Designing a minibinder against general transcription factor IIE subunit 1

General transcription factor IIE subunit 1 helps RNA polymerase II begin transcription. Its site here is mostly helical, with nonpolar side chains set among charged ones. Every structure and binding outcome below comes from prediction, not measurement.

The target: MADPDVLTEVPAALKRLAKYVIRGFYGIEHALALDILIRNPCVKEEDMLELLKFDRKQLRSVLNNLKGDKFIKCRMRVETAADGKTTRHNYYFINYRTLVNVVKYKLDHMRRRIETDERDSTNRASFKCPVCSSTFTDLEANQLFDPMTGTFRCTFCQTEVEEDESAMPKKDARTLLARFNEQIEPIYELLRETEDVNLAYEILEPEPTEIPSLKQSSQIT

The starting binder, 65 residues long: MKTELEKLYEKAKELAKENGLDYEKFTAGSGSYTLVFDVLEEYDKNEDVFDFITDQLIEFAQEQQ

Co-folded model of the target and the binder:
């Protein structure tokens, strides 16, 4: 059995996985920032500002969110000018080593939230007293039955309880986990395809990228 | 007065409509599981269109100066 070679280019499946996740779980501003980093392996904050024209606060919020979620890394680099003065720059790049695990974590977290929401919807109040505004679940309402009148009565004011309009049937909630599992199948296929890839150091810690569009603009003058 | 982000989202809505995508299904909504599922499904069916719109949004952002 031949061992897999160490990859010197980012596989298309990893790039597609990153695009899928950013489009599904984040905003357009995150997707644009990530697209810049997919195309340019290592980009300083100031170049991202020039390319995206975001408010500086907004760009930092996007980058901190992605860094906090482990999608990107930040490295400070010191650059020395010809006159001996130094400038410090923050460079950002995609965290391809952990990308698969980050995606698995986010999908598991969303699945658990869906399961929790389905459980909570079965425990929601289904009935409400129109006088005192007390609420009751279906289980509690069964215990409120008055056989003498054939009606369900509030334990506090004895008024017949009414169906709570806010507790509408949860058809979509009932099937939501099945829809989730079906719709994320393309992501699971990409995860399976990429979980054992072996990436070269140059991909994991890339050197700064010169961005041609910014260099071309300065040459026109 | 509109922020640069608000202008970006308005342009994204325009581009989605021009390319036959429902804006709600084109972008992730705030906290709706149904919208997330629809975005992923639309992306899988229309990857080239999403890439085209992404390029147009980057170009739009660069032109705003």
């Amino acid at each position: 059995m031949a061992d897999p070679d160490v990859l010197t280019e980012v596989p298309a499946a990893l790039k597609r996985l990153a695009k899928y996740v950013i489009r599904g779980f984040y905003g357009i501003e995150h997707a644009l920032a990530l697209d810049i980093l997919i195309r340019n392996p290592c980009v300083k904050e100031e170049d991202m500002l020039e390319l995206l024209k975001f408010d500086r606060k907004q760009l930092r919020s996007v980058l901190n969110n992605l860094k906090g979620d482990k999608f990107i890394k930040c490295r400070m680099r010191v650059e020395t000018a010809a006159d001996g003065k130094t400038t410090r720059h923050n460079y950002y790049f995609i965290n391809y080593r952990t990308l698969v695990n980050v995606v698995k974590y986010k999908l598991d977290h969303m699945r658990r939230r869906i399961e929790t929401d389905e459980r909570d919807s079965t425990n929601r109040a289904s009935f409400k007293c129109p006088v005192c505004s007390s609420t009751f679940t279906d289980l509690e309402a069964n215990q409120l039955f008055d056989p003498m009148t054939g009606t369900f009565r509030c334990t506090f004011c004895q008024t017949e309880v009414e169906e709570d309009e806010s507790a509408m049937p949860k058809k979509d909630a009932r099937t939501l986990l099945a829809r989730f599992n079906e719709q994320i199948e393309p992501i699971y296929e990409l995860l399976r395809e990429t979980e054992d890839v072996n990436l070269a150091y140059e991909i994991l810690e890339p050197e700064p990228t010169e961005i041609p569009s910014l260099k071309q603009s300065s040459q026109i003058t | 007065m509109k922020t640069e982000l608000e202008k970006l989202y308005e342009k994204a809505k325009e581009l989605a409509k021009e390319n036959g995508l429902d804006y709600e299904k084109f972008t992730a909504g705030s906290g709706s599981y149904t919208l997330v599922f629809d975005v992923l499904e639309e992306y899988d069916k229309n990857e080239d269109v999403f890439d085209f719109i992404t390029d147009q949004l980057i170009e739009f952002a660069q032109e705003q100066q």

Each variant is built on the baseline, the best design so far, and compared with it. Mutations are always in the binder.

1. Problem: What happens with lysine in place of Asp44 and tryptophan in place of Asp51? Solution: The variant outperforms the start in silico and becomes the baseline. In helix 2, position 44 gives up bonds to target Arg16 and Tyr20 but still touches Pro186. In helix 3, position 51 trades a salt bridge with target Lys19 for packing against Lys19, Ala31 and Asp35. Neither mutation can be credited alone.

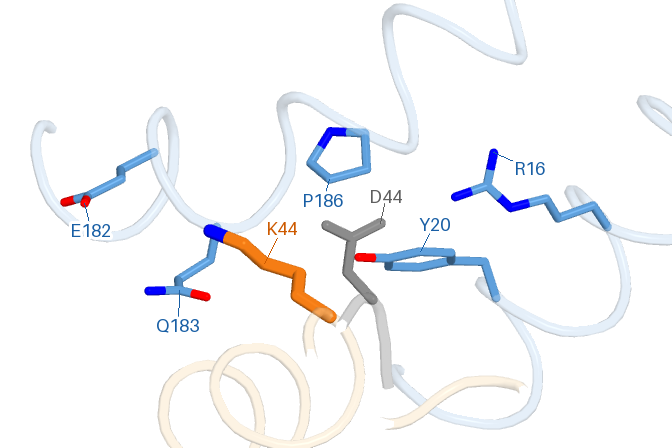
Lysine (orange) in place of Asp44 (gray), with target residues including Arg16, Tyr20 and Pro186 in blue. These views use one predicted model apiece and draw its polar contacts as dashes; only those that persist from model to model count as bonds in the text.

2. Problem: What about tyrosine in place of Thr27, lysine in place of Tyr33 and aspartate in place of Ile58? Solution: Together they are predicted to diminish binding sharply, and no reliable complex emerges. In the baseline, loop residue Tyr33 hydrogen bonds to target Asp117, and Ile58 rests against target Leu32 and Asp35. An aspartate there might be repelled.

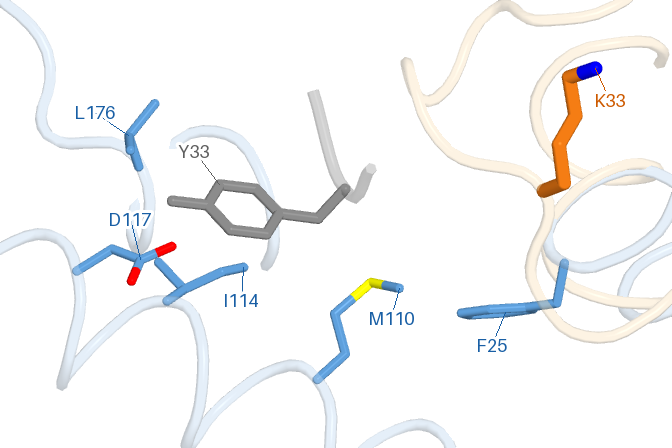
Lysine in place of Tyr33, overlaid on the earlier pose near target Met110, Ile114 and Asp117.

3. Problem: How do asparagine in place of Tyr9 and glutamine in place of Phe37 fare? Solution: This is expected to be a far weaker binder, with no dependable placement. Tyr9 in helix 1 covers target Ile28 and Glu29, while Phe37 in helix 2 meets target Ile114, Leu176, Arg179 and Phe180. Smaller, polar amides probably cannot replace that aromatic packing.

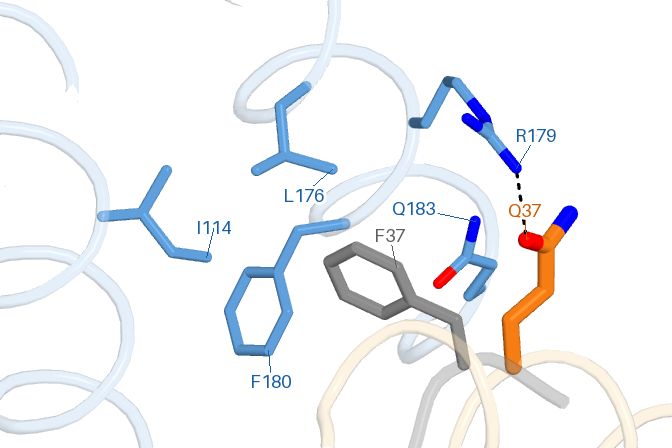
Glutamine in place of Phe37, with target Ile114, Leu176 and Phe180.

4. Problem: What follows from aspartate in place of Tyr43 and leucine in place of Lys44? Solution: The pair underperforms badly in silico. Tyr43 lies against target Tyr20 and Arg23, whereas aspartate finds no lasting partner. Leu44 shifts from target Pro186 to Tyr20, apparently without making up for the missing ring.

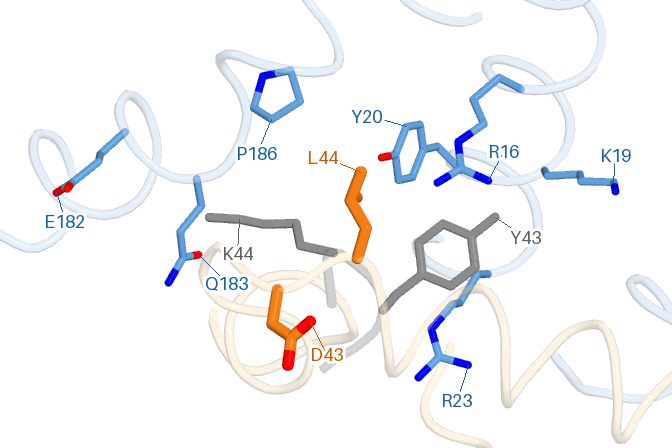
Aspartate in place of Tyr43 and leucine in place of Lys44, with target Tyr20, Arg23 and Pro186.

5. Problem: What about leucine in place of Phe26 and isoleucine in place of Tyr43? Solution: A weaker binder is expected. Leu26 still touches target Ile28, and Ile43 still meets target Tyr20 and Arg23, so these contacts do not explain the drop. Flat rings may simply fit better than branched chains.

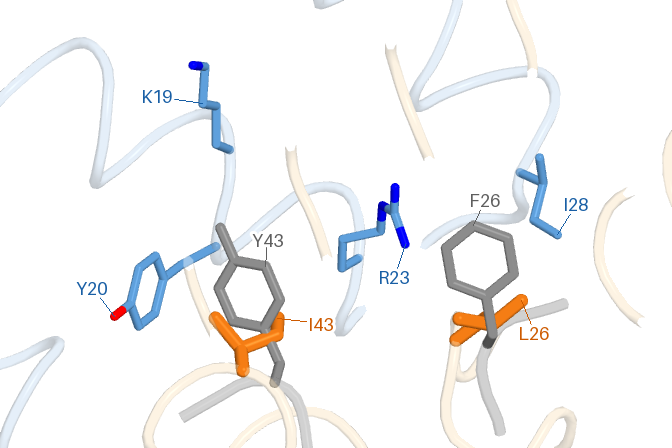
Leucine in place of Phe26 and isoleucine in place of Tyr43, with target Tyr20, Arg23 and Ile28.

6. Problem: How do methionine in place of Leu8, aspartate in place of Phe26 and phenylalanine in place of Ser30 fare? Solution: They are predicted to diminish binding greatly, leaving the binder's position uncertain. In the baseline, Leu8 touches target Leu32, Phe26 touches target Ile28, and Ser30 only grazes the surface. A charge beside that isoleucine is one plausible cause.

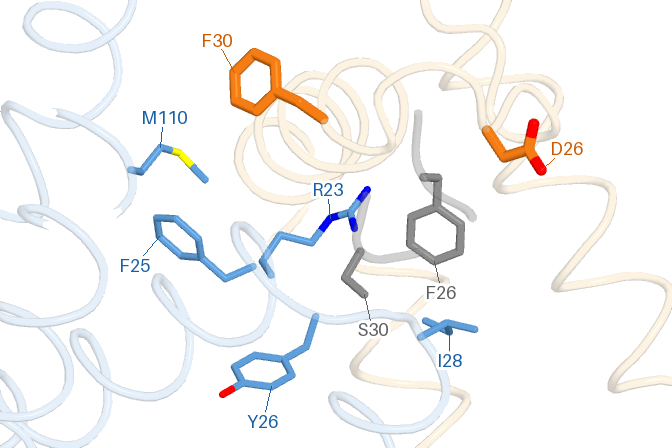
Phenylalanine in place of Ser30 and aspartate in place of Phe26, overlaid on the earlier pose near target Phe25 and Ile28.

7. Problem: What happens with phenylalanine in place of Tyr9, threonine in place of Lys44 and leucine in place of Ala61? Solution: In silico, the variant underperforms by a wide margin and lacks a trustworthy bound structure. Phenylalanine has no hydroxyl to bond with target Glu29, and leucine might crowd target Leu52, but the causes cannot be separated.

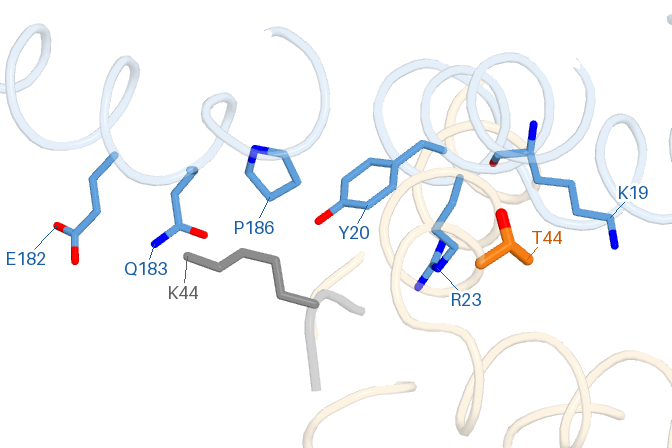
Threonine in place of Lys44, overlaid on the earlier pose near target Tyr20 and Pro186.

8. Problem: What does glutamine in place of Glu4 do? Solution: It is predicted to boost binding and joins the baseline. In helix 1, glutamate only leans on target Lys53. Glutamine also reaches target Phe54 and hydrogen bonds to the backbone of target Leu52. Its amide can donate a hydrogen bond where a carboxylate cannot, which likely explains the gain.

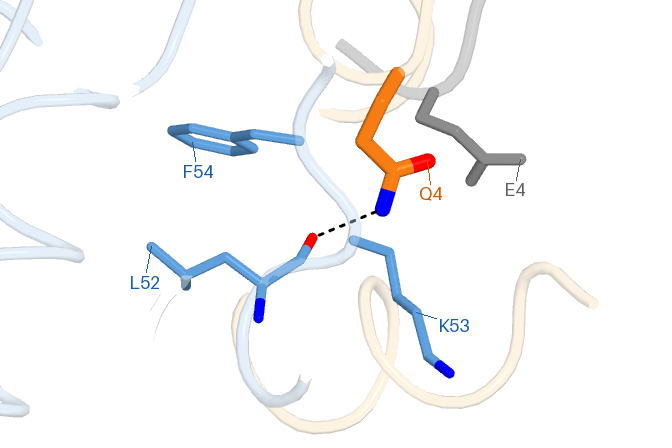
Glutamine in place of Glu4, with target Leu52, Lys53 and Phe54.

9. Problem: What does aspartate in place of Val36 do? Solution: Predicted binding is about level, so the baseline stands. This loop position exchanges packing against target Gly24, Phe25 and Met110 for a backbone hydrogen bond with Gly24. Binder Leu35 gains contacts while binder Tyr33 loses some, perhaps an even trade.

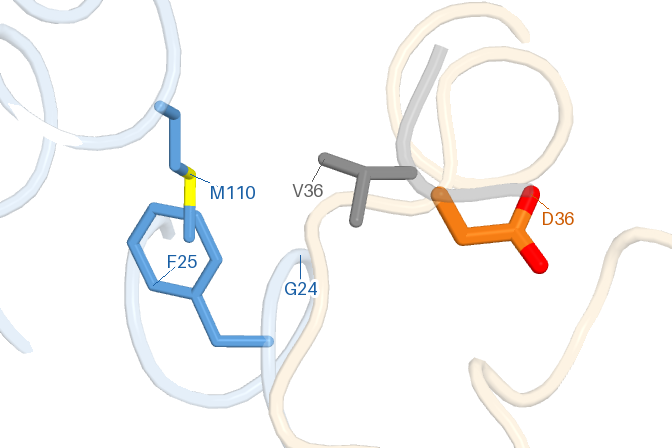
Aspartate in place of Val36, with target Gly24, Phe25 and Met110.

10. Problem: What about glutamate in place of Gln4 and asparagine in place of Tyr33? Solution: The variant is expected to be a weaker binder. Position 4 loses its bond to target Leu52, undoing variant 8. Asn33 keeps none of tyrosine's contacts with target Met110, Arg113, Ile114 and Asp117. Either loss could contribute.

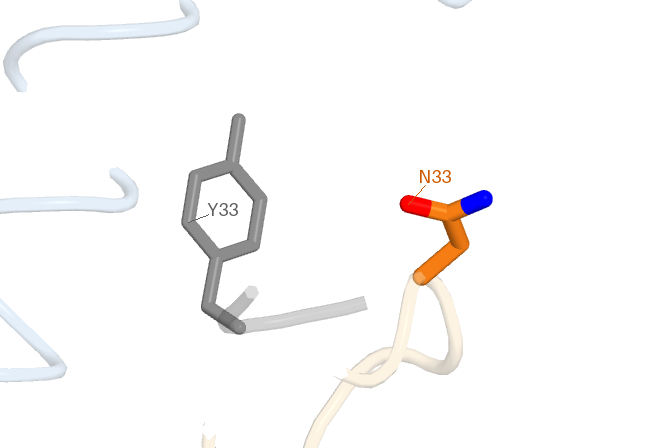
Asparagine in place of Tyr33, with the earlier binder overlaid on the new pose.

11. Problem: How does leucine in place of Ile58 fare? Solution: It roughly matches the baseline in silico and is not kept. Both isomers reach from helix 3 to target Leu32, with leucine touching target Ile36 instead of Asp35. Their similar nonpolar bulk seems to serve equally well.

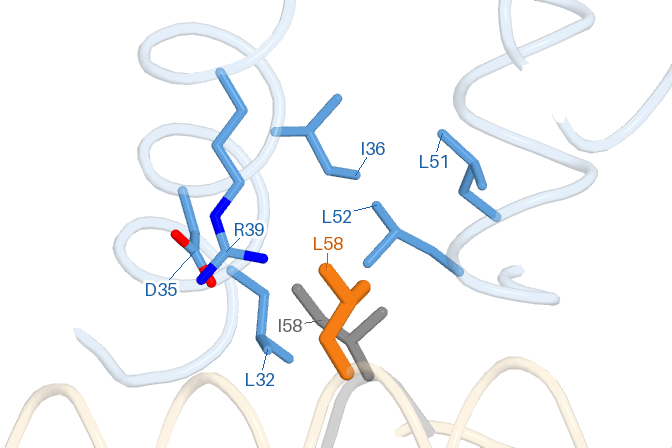
Leucine in place of Ile58, with target Leu32, Asp35 and Ile36.

12. Problem: What follows from tyrosine in place of Phe26 and asparagine in place of Tyr33? Solution: Predicted binding hardly changes, and the baseline stays. Tyr26 retains target Ile28 and adds packing and a backbone hydrogen bond with target Arg23, while Asn33 only brushes target Met110. Unless Tyr26 is compensating, Tyr33 looks dispensable, which points to position 4 in variant 10.

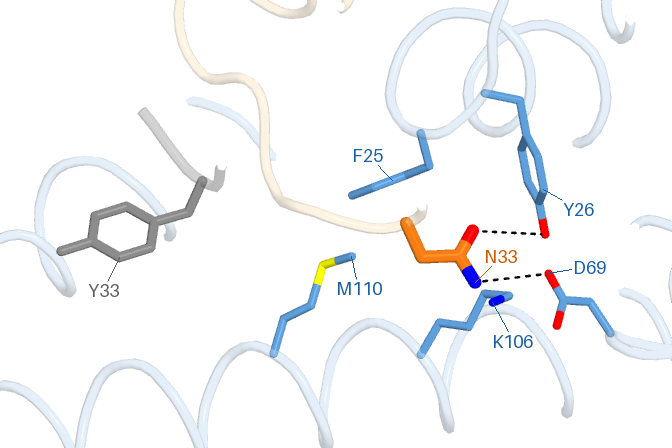
Asparagine in place of Tyr33, with the earlier binder overlaid on the new pose near target Phe25 and Met110.

13. Problem: What happens with phenylalanine in place of Tyr23, aspartate in place of Val36 and aspartate in place of Trp51? Solution: The variant is expected to be a stronger binder, and all three mutations carry forward. Loop residue Phe23 settles against target Ile28, which tyrosine scarcely reaches. Asp36 again bonds to target Gly24 through its backbone, and Asp51 restores the salt bridge with target Lys19. Since Asp36 alone is neutral, the gain probably involves the other mutations or their combination.

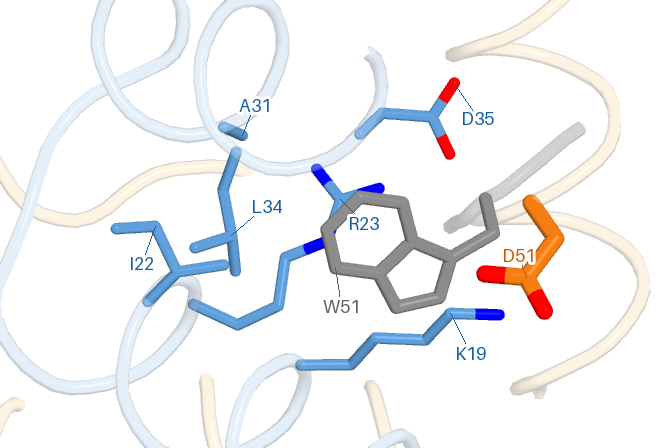
Aspartate in place of Trp51, with target Lys19, Ile22, Ala31 and Asp35.

14. Problem: What does phenylalanine in place of Leu8 do? Solution: Binding is predicted to stay much the same, so leucine remains. The ring keeps target Leu32 and Phe54 and adds Leu52. This nonpolar patch appears to accept extra bulk without rewarding it.

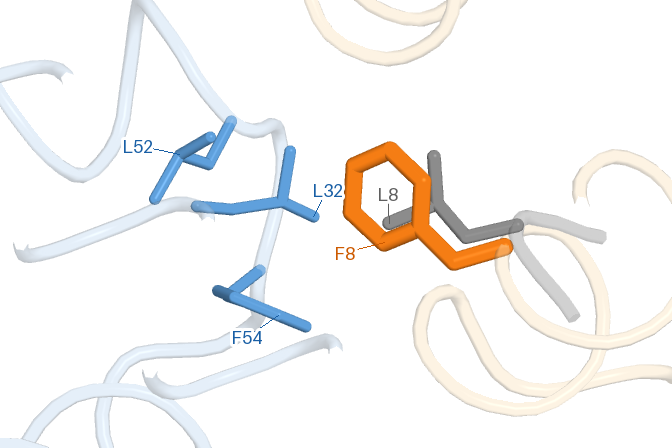
Phenylalanine in place of Leu8, with target Leu32, Leu52 and Phe54.

15. Problem: How do glycine in place of Ala28, arginine in place of Lys44 and glycine in place of Ala61 fare? Solution: They underperform heavily in silico. Position 28 stays marginal, Arg44 adds contact with target Tyr20, and Gly61 loses target Leu52. These small shifts hardly explain the drop, though the glycines may loosen the loop and helix 3.

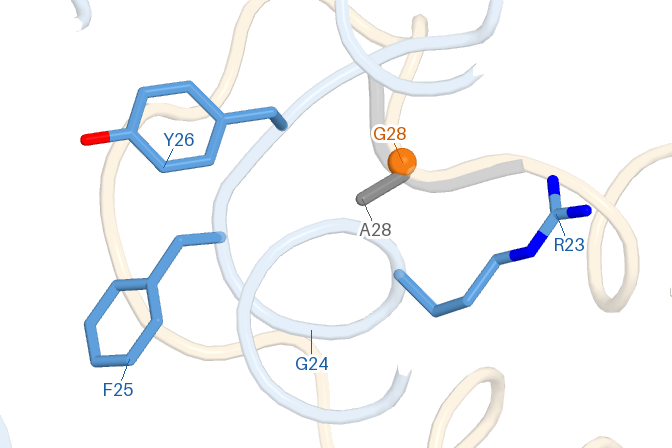
Glycine in place of Ala28, with target Arg23, Gly24, Phe25 and Tyr26.

Variant 13 is the best overall and is expected to be a far stronger binder than the start, from which it differs by Gln4, Phe23, Asp36 and Lys44.

Its sequence: MKTQLEKLYEKAKELAKENGLDFEKFTAGSGSYTLDFDVLEEYKKNEDVFDFITDQLIEFAQEQQ

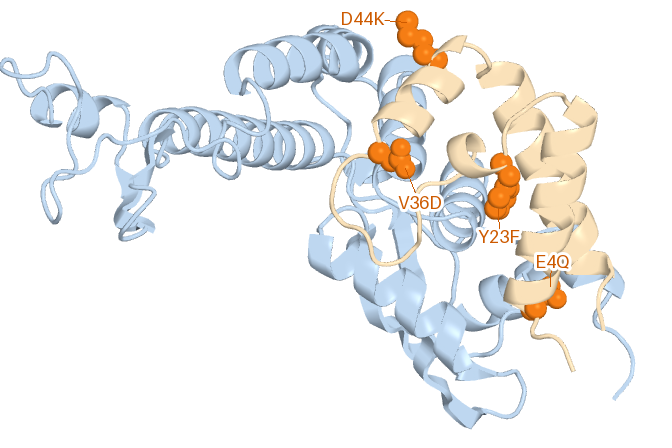
The final complex, with the target pale blue, the binder pale orange and side chains changed from the start as orange spheres.

For this target, the predictions favor nonpolar cover over its nonpolar patches. Binder Tyr9, Phe23 and Phe26 gather their rings around target Ile28, while binder Leu8, Leu57 and Ile58 cover target Leu32, with some freedom of shape at positions 8 and 58. In helix 2, aromatic Phe37 meets target Phe180, and aromatic Tyr43 meets target Tyr20 and Arg23.

Among polar contacts, the best supported is an amide at binder position 4, bonding to the backbone of target Leu52. The final model also pairs binder Glu47, Asp51 and Asp55 with target Arg16, Lys19 and Arg39, though none of these bridges is tested alone.

The predictions disfavor variants that remove the rings at binder positions 9, 26, 37 or 43, put a charge at 58, replace Lys44, or introduce glycine at 28 and 61. All of those mutations come in groups, so each is a caution rather than an isolated cause.